# Fitting a nanobody to an ANTAR domain

A phenylalanine on a helix, with charged residues close by, is the landmark of this site on an ANTAR domain-containing protein from Intrasporangiaceae. All structures and effects on binding here are a structure prediction model's estimates, presumably reasonable but never measured.

Target: MEPHVVAGTSPRDGVDTVFGAADDTDDHLTPVETYLLEALERLDAAESRALQLEAALAHSRDIGAAIGILMALRRLTREEAFDDLRRASMARNVKLHLLALEVVETGSISRG

Starting nanobody: EVQLVESGGGLVQAGGSLRLSCVASGIKLSYSNVAWYRQPPGNERDWVATIFSGFIFYADSVKGRFTVSRDNAKNTLYLQMNSLEPEDTATYYCWDDDNNIWGQGTLVTVSS

A model of the two together, with the target as the first chain:
Amino acid sequence: MEPHVVAGTSPRDGVDTVFGAADDTDDHLTPVETYLLEALERLDAAESRALQLEAALAHSRDIGAAIGILMALRRLTREEAFDDLRRASMARNVKLHLLALEVVETGSISRG
Amino acid sequence: EVQLVESGGGLVQAGGSLRLSCVASGIKLSYSNVAWYRQPPGNERDWVATIFSGFIFYADSVKGRFTVSRDNAKNTLYLQMNSLEPEDTATYYCWDDDNNIWGQGTLVTVSS
């Protein structure tokens, strides 16, 4: 396959070549295989951290916006607005950032 | 698996200080909405303080006496309690809003 694609192989044979499942490294990884596995783990961890950070940033923006909306509409201090949001979140068993989204979208929270 | 473990509680005389710790596993506290709650003997669980993103909010009863901080490298939330009063006697809990997970609690007893 180069000479030849191994018939029936995955599309990744030429890119993600493993040095044979049971060739001369039965319970050992070569230095190259070890490096590649570690690099893939680091890449996966970096992607996971990036997604978590993006979510955290979005949640903070929504909560901050909700606090600002409640401050303006209910004439509250920042602390009072947060306390209203927190109490509603606890009473309704709804994550704080999801309740914040409701405030952003509707201009209010249901008082429970 | 997400777990929160509180520690640092104990017996202290009025006017004294304690520092509580909440060690998290399975989540990154820097990405989470986390809080301290307390339950006085025979009473309901009361909110003490919340930290999310760069904001920290305190209940009126503890403002100026309690300080929340976070050590992201140790994935640990702290509650520094100064000028303790007998009314601060309670089991203190760490709480993660995103997963609705509570720690087991650590008992603080303030004697007069």
């Amino acid at each position: 396959m180069e000479p030849h694609v191994v018939a029936g192989t995955s599309p990744r044979d030429g890119v993600d070549t493993v040095f044979g499942a049971a060739d001369d490294t039965d319970d050992h990884l070569t230095p190259v295989e070890t490096y590649l596995l570690e690099a893939l783990e680091r890449l996966d961890a970096a992607e996971s951290r990036a997604l978590q950070l993006e979510a955290a940033l979005a949640h903070s923006r929504d909560i901050g916006a909700a606090i600002g909306i409640l401050m303006a509409l209910r004439r509250l201090t920042r602390e009072e607005a947060f306390d209203d949001l927190r109490r509603a979140s606890m009473a309704r068993n709804v994550k704080l950032h999801l309740l914040a989204l409701e405030v952003v979208e509707t201009g209010s929270i249901s008082r429970g | 698996e997400v777990q929160l473990v509180e520690s640092g509680g104990g017996l202290v005389q009025a006017g004294g200080s304690l520092r509580l710790s909440c060690v998290a596993s399975g989540i990154k506290l820097s990405y989470s909405n986390v809080a301290w709650y307390r339950q006085p003997p025979g009473n309901e669980r009361d909110w003490v303080a919340t930290i999310f993103s760069g904001f920290i909010f305190y209940a009126d009863s503890v403002k100026g006496r309690f300080t929340v901080s976070r050590d992201n490298a140790k994935n640990t939330l702290y509650l520094q309690m100064n000028s303790l009063e007998p009314e601060d006697t309670a089991t203190y809990y760490c709480w993660d809003d995103d997963n609705n997970i509570w720690g087991q609690g650590t008992l603080v007893t303030v004697s007069s």

Numbering runs sequentially along each chain, not by an antibody scheme. Every swap is in the binder, and each variant builds on the best design so far.

## The aromatic contacts and CDR3

The first variant is Y31I+F57G. Tyr31 in CDR1 lies against the target's Gln52, Leu53 and Ala56, and Phe57 in CDR2 against its Arg78, Glu79 and Phe82. Applied to the starting design, the pair strongly disfavors predicted binding. The model finds no reliable placement for the nanobody. Glycine removes a whole ring from beside Phe82, a plausible cost, though either swap could be responsible.

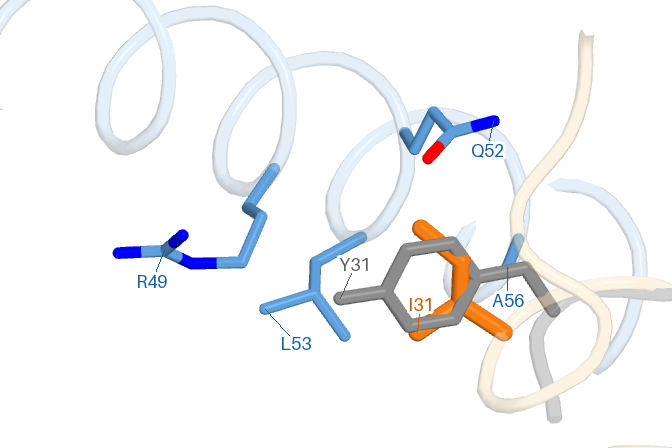
Y31I near the target's Arg49, Gln52, Leu53 and Ala56, with the old side chain gray, the new one orange and target residues blue. Here and below, any dashes link polar atoms that lie close in one sampled model; a bond that most other predictions lack is treated as absent in the text.

Y31I+F55Q repeats the Tyr31 swap and replaces CDR2's Phe55, which rests on the target's Arg78. Per the model, binding moves downward. Ile31 keeps Gln52 and Leu53 but misses Ala56, Gln55 hydrogen-bonds to Arg78, and the binder's Phe52 gains the target's Ser60. The new bond may not repay the surface lost with both rings.

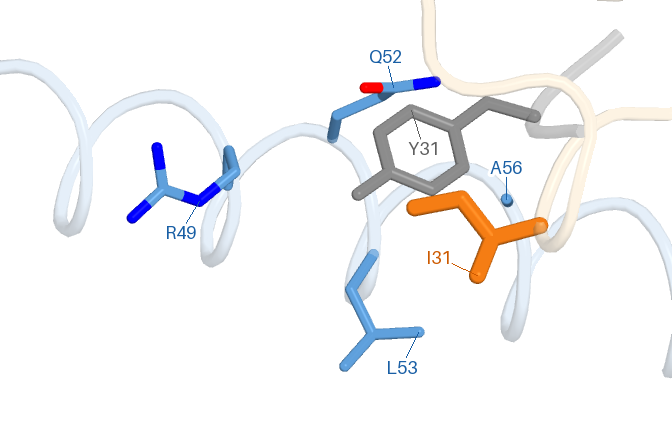
Y31I beside the target's Gln52, Leu53 and Ala56.

F57W+W95I enlarges the ring next to the target's Phe82 and shrinks CDR3's Trp95, which covers the target's Met90. It is predicted to weaken binding greatly. No dependable complex emerges, so crowding at 57 and lost coverage at 95 are both only possibilities.

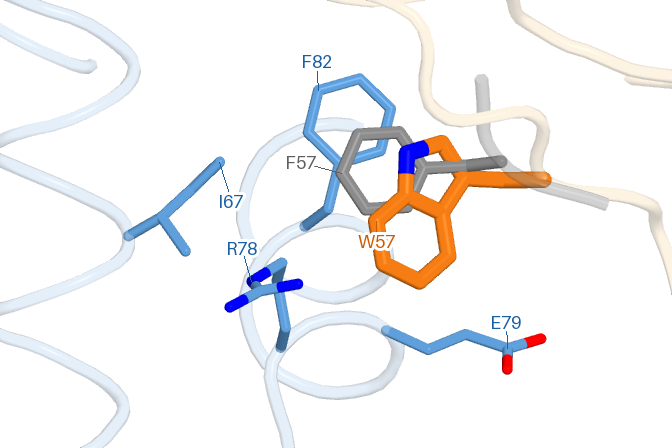
F57W among the target's Ile67, Arg78, Glu79 and Phe82.

Y31D+D97M replaces Tyr31, on the target's Gln52 to Ala56 stretch, and CDR3's Asp97, which touches the target's Lys95 and Leu96 and hydrogen-bonds to the Leu96 backbone. The pair heavily disfavors modelled binding. The pose is uncertain, but methionine's side chain cannot stand in for a carboxylate as a hydrogen-bond partner, which may matter.

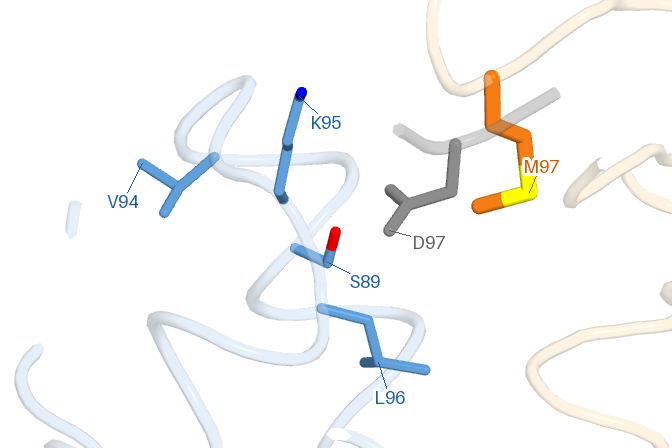
D97M near the target's Ser89, Lys95 and Leu96.

## CDR1 between Leu96 and Arg49

N33L+F55M changes CDR1's Asn33, which only grazes the target's Leu96, and Phe55 on the target's Arg78. Predicted binding moves upward, and this becomes the best design so far. Leu33 settles against Leu96 and Met55 keeps Arg78, although the binder's Asp97 slips off Lys95. Matching leucine with leucine probably buries more nonpolar surface, but the swaps share the credit.

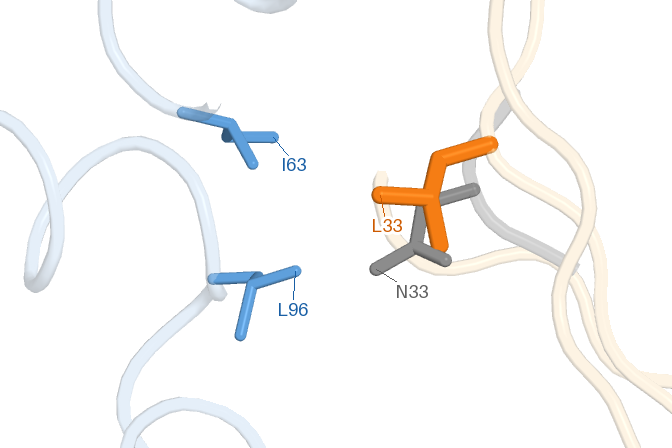
N33L beside the target's Ile63 and Leu96.

Y31D now comes alone, in a design where Tyr31 leans on the target's Leu53. It strengthens predicted binding and is carried forward. Asp31 forms a salt bridge with the target's Arg49 and touches Ala56, so charge pairing likely explains the gain. This also casts suspicion on D97M in the earlier pair, though the background has changed.

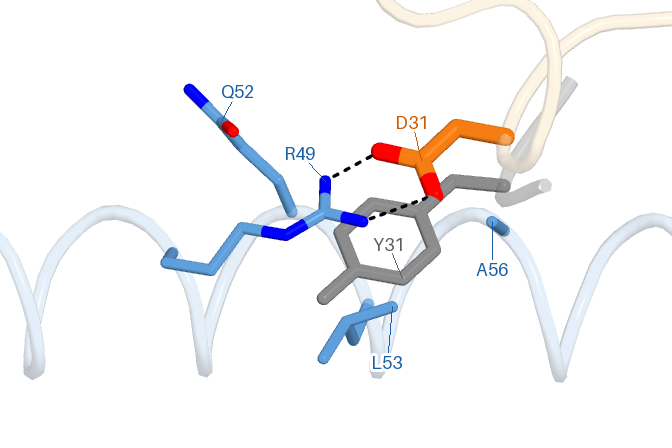
Y31D with the target's Arg49, Leu53 and Ala56.

## Around Phe82 and Leu96

L33F+F57L puts a ring in place of Leu33, on the target's Leu96, and removes that of Phe57, now against the target's Ile67, Arg78, Glu79 and Phe82. Applied to the best design so far, it sharply disfavors computed binding. With no trustworthy pose, one can only suggest that Phe33 is too bulky or that Leu57 lacks the flat face its neighbors suit.

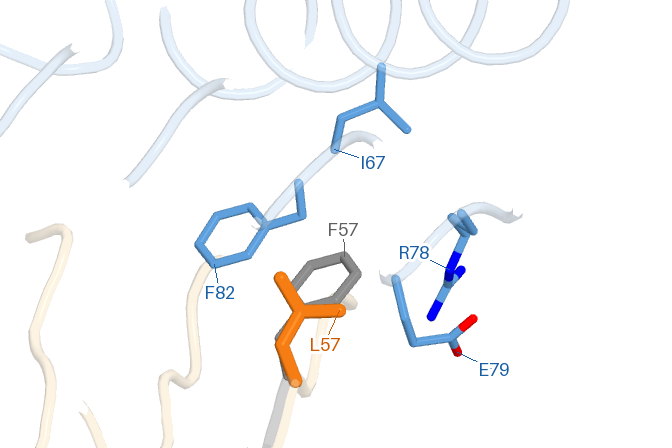
L33F's partner swap F57L, laid onto the earlier design's pose, near the target's Ile67, Arg78, Glu79 and Phe82.

T50P+D97R alters CDR2's Thr50, which touches the target's Phe82, and Asp97, again touching Lys95 and bonded to the Leu96 backbone. Per the model, binding moves far downward. The nanobody has no settled position. Proline may distort the strand, while arginine brings positive charge next to the target's lysine.

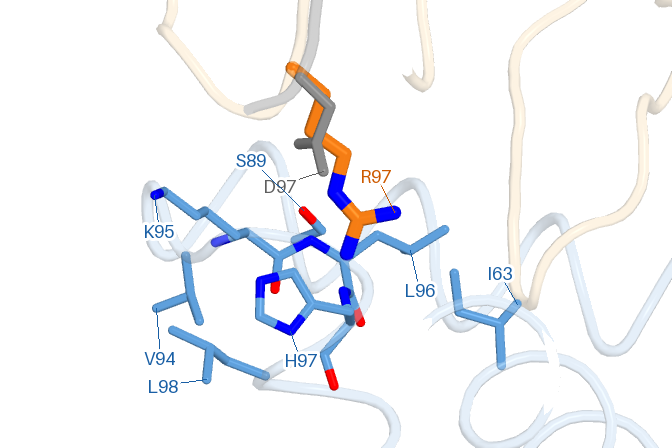
D97R, laid onto the earlier design's pose, near the target's Lys95, Leu96 and His97.

F52H+F57I replaces both CDR2 phenylalanines that meet the target's Phe82; Phe52 also touches the target's Ile63. The pair is expected to weaken binding severely. Again no reliable pose results. Histidine is polar for such a greasy patch, and branched isoleucine may be a poor match for the space Phe57 fills.

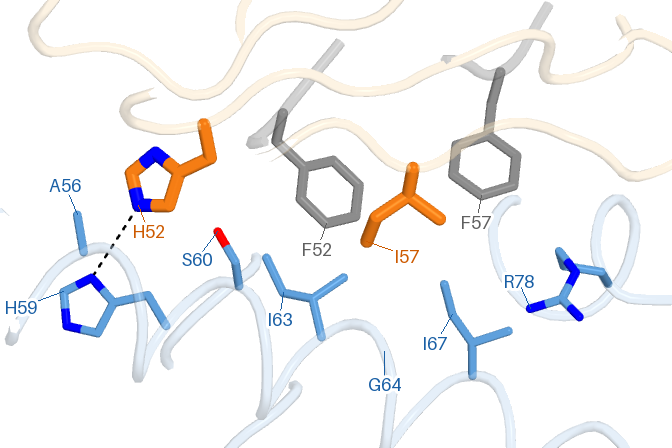
F52H+F57I near the target's Ser60, Ile63, Ile67 and Arg78.

K28E+D97N reverses the charge of CDR1's Lys28, which lies against the target's Arg49, and neutralizes Asp97 at the target's Lys95 and Leu96. Together they strongly disfavor predicted binding. Glu28 hardly reaches Arg49, and Asn97 loses the backbone bond and only brushes Leu96. The binder's Phe52 gains Ser60, but Asp31 leaves Ala56, Leu33 leaves Leu96, and Ser53 loses its hydrogen bond to Ser60. Asparagine is nearly aspartate's size, so the carboxylate itself may matter, although K28E could contribute.

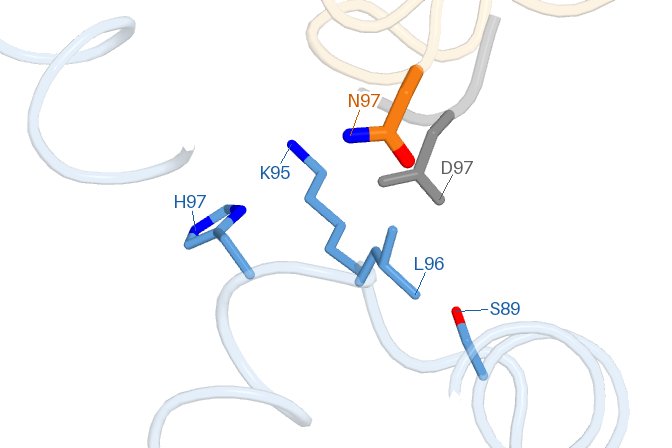
D97N beside the target's Ser89, Lys95, Leu96 and His97.

L33F+F57W enlarges both Leu33, on the target's Leu96, and Phe57, by the target's Phe82. Modelled binding moves steeply downward. No credible complex is available to explain why. Smaller and larger residues at 57 have all accompanied large predicted losses, suggesting a close fit for phenylalanine, but always alongside another swap.

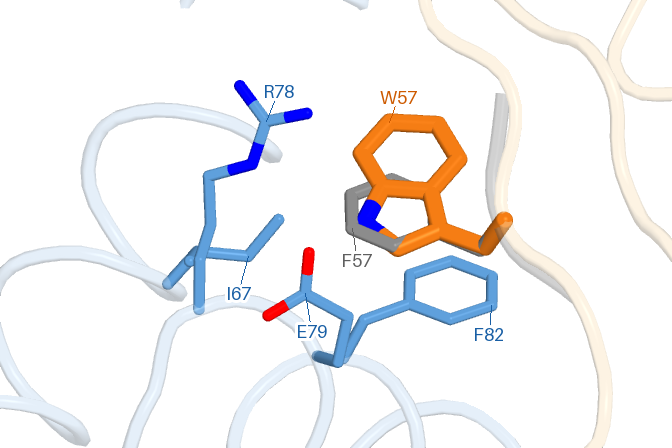
F57W, laid onto the earlier design's pose, among the target's Ile67, Arg78, Glu79 and Phe82.

## The helix from Arg49 to Ser60

S30E lengthens CDR1's Ser30, which just skims the target's Arg49. It leaves predicted binding essentially unchanged and is not kept. Glu30 does form a salt bridge with Arg49, but the binder's Asp31 already offers that arginine a partner, so another may add little.

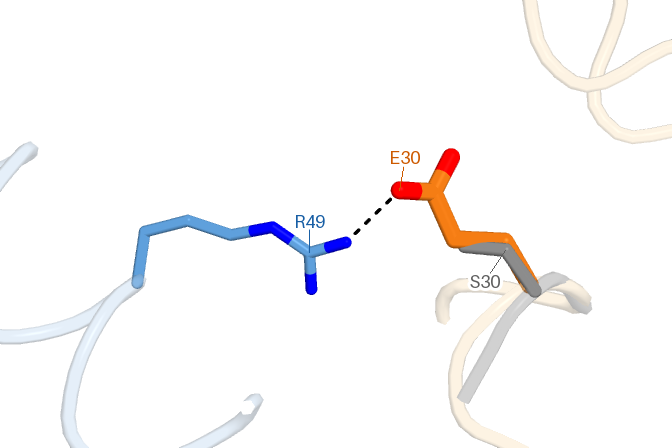
S30E beside the target's Arg49.

D31F+S53L replaces Asp31, which pairs with the target's Arg49 and touches Ala56, and CDR2's Ser53, which hydrogen-bonds to the target's Ser60. The pair favors predicted binding and becomes the best design so far. Phe31 spreads over the target's Arg49, Gln52 and Leu53, while the binder's new Leu53 meets Ala56 and Leu57. Elsewhere, the binder's Phe52 trades Phe82 for Ala56 and His59, framework Tyr37 gains a hydrogen bond to Arg86, and Asp98 loses its backbone bond to Lys95. Broader nonpolar coverage of the helix seems to outweigh the lost polar bonds, though neither swap is tested alone.

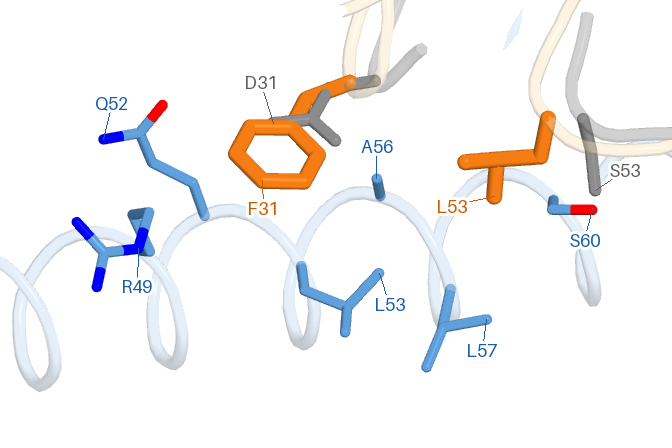
D31F+S53L along the target's Arg49, Gln52, Leu53, Ala56, Leu57 and Ser60.

## The margins of the binding loops

D98Y puts a ring on CDR3, where Asp98 now has only glancing contact with the target's Lys95. Per the model, binding moves downward. The pose shifts, with Tyr98 landing on the target's Ala55, Ala56 and His59. The binder's Phe31 leaves Arg49 and Gln52 for Leu57 and a backbone hydrogen bond to Ser60, and Leu33 moves from Leu96 to Ile63. The new contacts apparently come at the expense of a better arrangement.

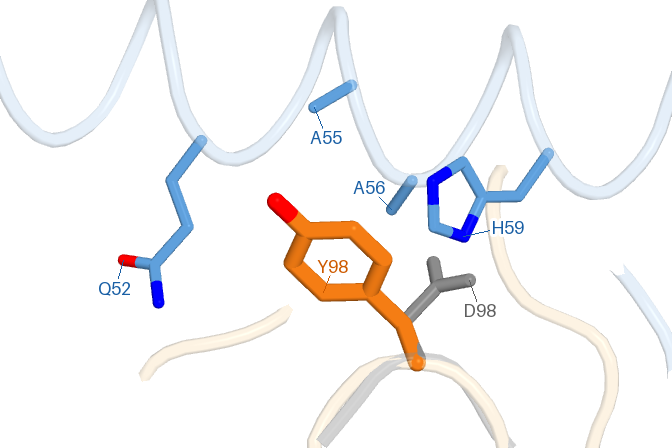
D98Y near the target's Gln52, Ala55, Ala56 and His59, with the old binder laid onto the new pose.

K28T shortens Lys28, which by now only brushes the target's Gln52. It leaves computed binding about the same and is not kept. Thr28 skims the target's Arg49 and Gln52, so in this design the position seems too peripheral to matter much.

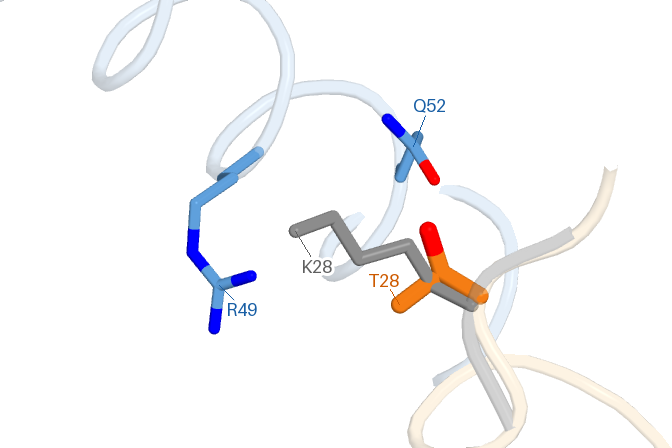
K28T near the target's Arg49 and Gln52.

V34M+G54D changes CDR1's Val34 and CDR2's Gly54, neither in steady contact with the target. The pair is roughly binding-neutral in the prediction and is not kept. Neither new residue engages the target either, which probably explains the result.

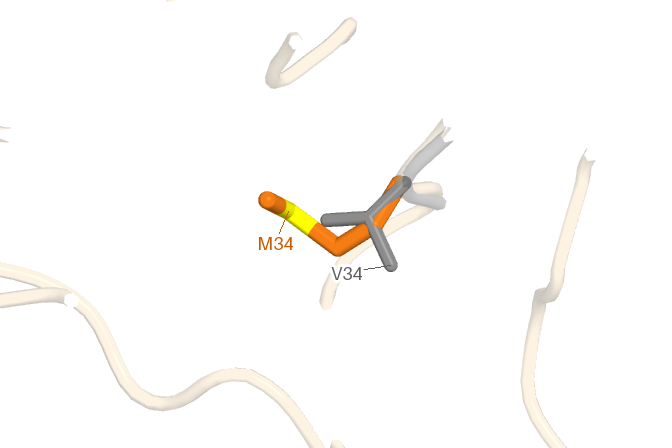
V34M, with no target residue close enough to be drawn.

## The whole interface

The best design overall carries Y31F+N33L+S53L+F55M. Its predicted binding is far better than the start's, and the model is confident in its interface.

Final nanobody: EVQLVESGGGLVQAGGSLRLSCVASGIKLSFSLVAWYRQPPGNERDWVATIFLGMIFYADSVKGRFTVSRDNAKNTLYLQMNSLEPEDTATYYCWDDDNNIWGQGTLVTVSS

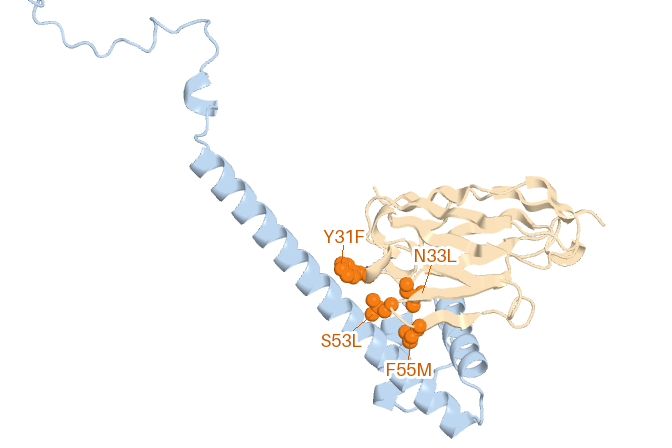
The final complex, with the target pale blue, the binder pale orange and side chains that differ from the start as orange spheres.

The predictions favor nonpolar coverage of the target's helix from Arg49 to Ile63, supplied by the binder's Phe31, Phe52, Leu53 and Met55, the last now resting on Ser60 and Ile63. Aspartate at 31 is also favored over tyrosine, probably through Arg49, but an extra acid at 30 adds nothing evident.

The target's Phe82 is enclosed by the binder's Trp47, Thr50 and Phe57, with polar support from Tyr37 to Arg86 and from Tyr58 and Lys63 to Glu79. The binder's Trp95 and Trp102 cover Met90, and its Asn100 hydrogen-bonds to Asn93. The target's Leu96 appears to want a medium-sized nonpolar neighbor at 33 and an aspartate at 97 to bond with its backbone.

The predictions argue most consistently against replacing Phe57 or Asp97, although that evidence comes entirely from paired swaps. They also caution against a ring at 33, a less hydrophobic residue at 52, proline at 50, a smaller side chain at 95, and a tyrosine at 98 that shifts the pose.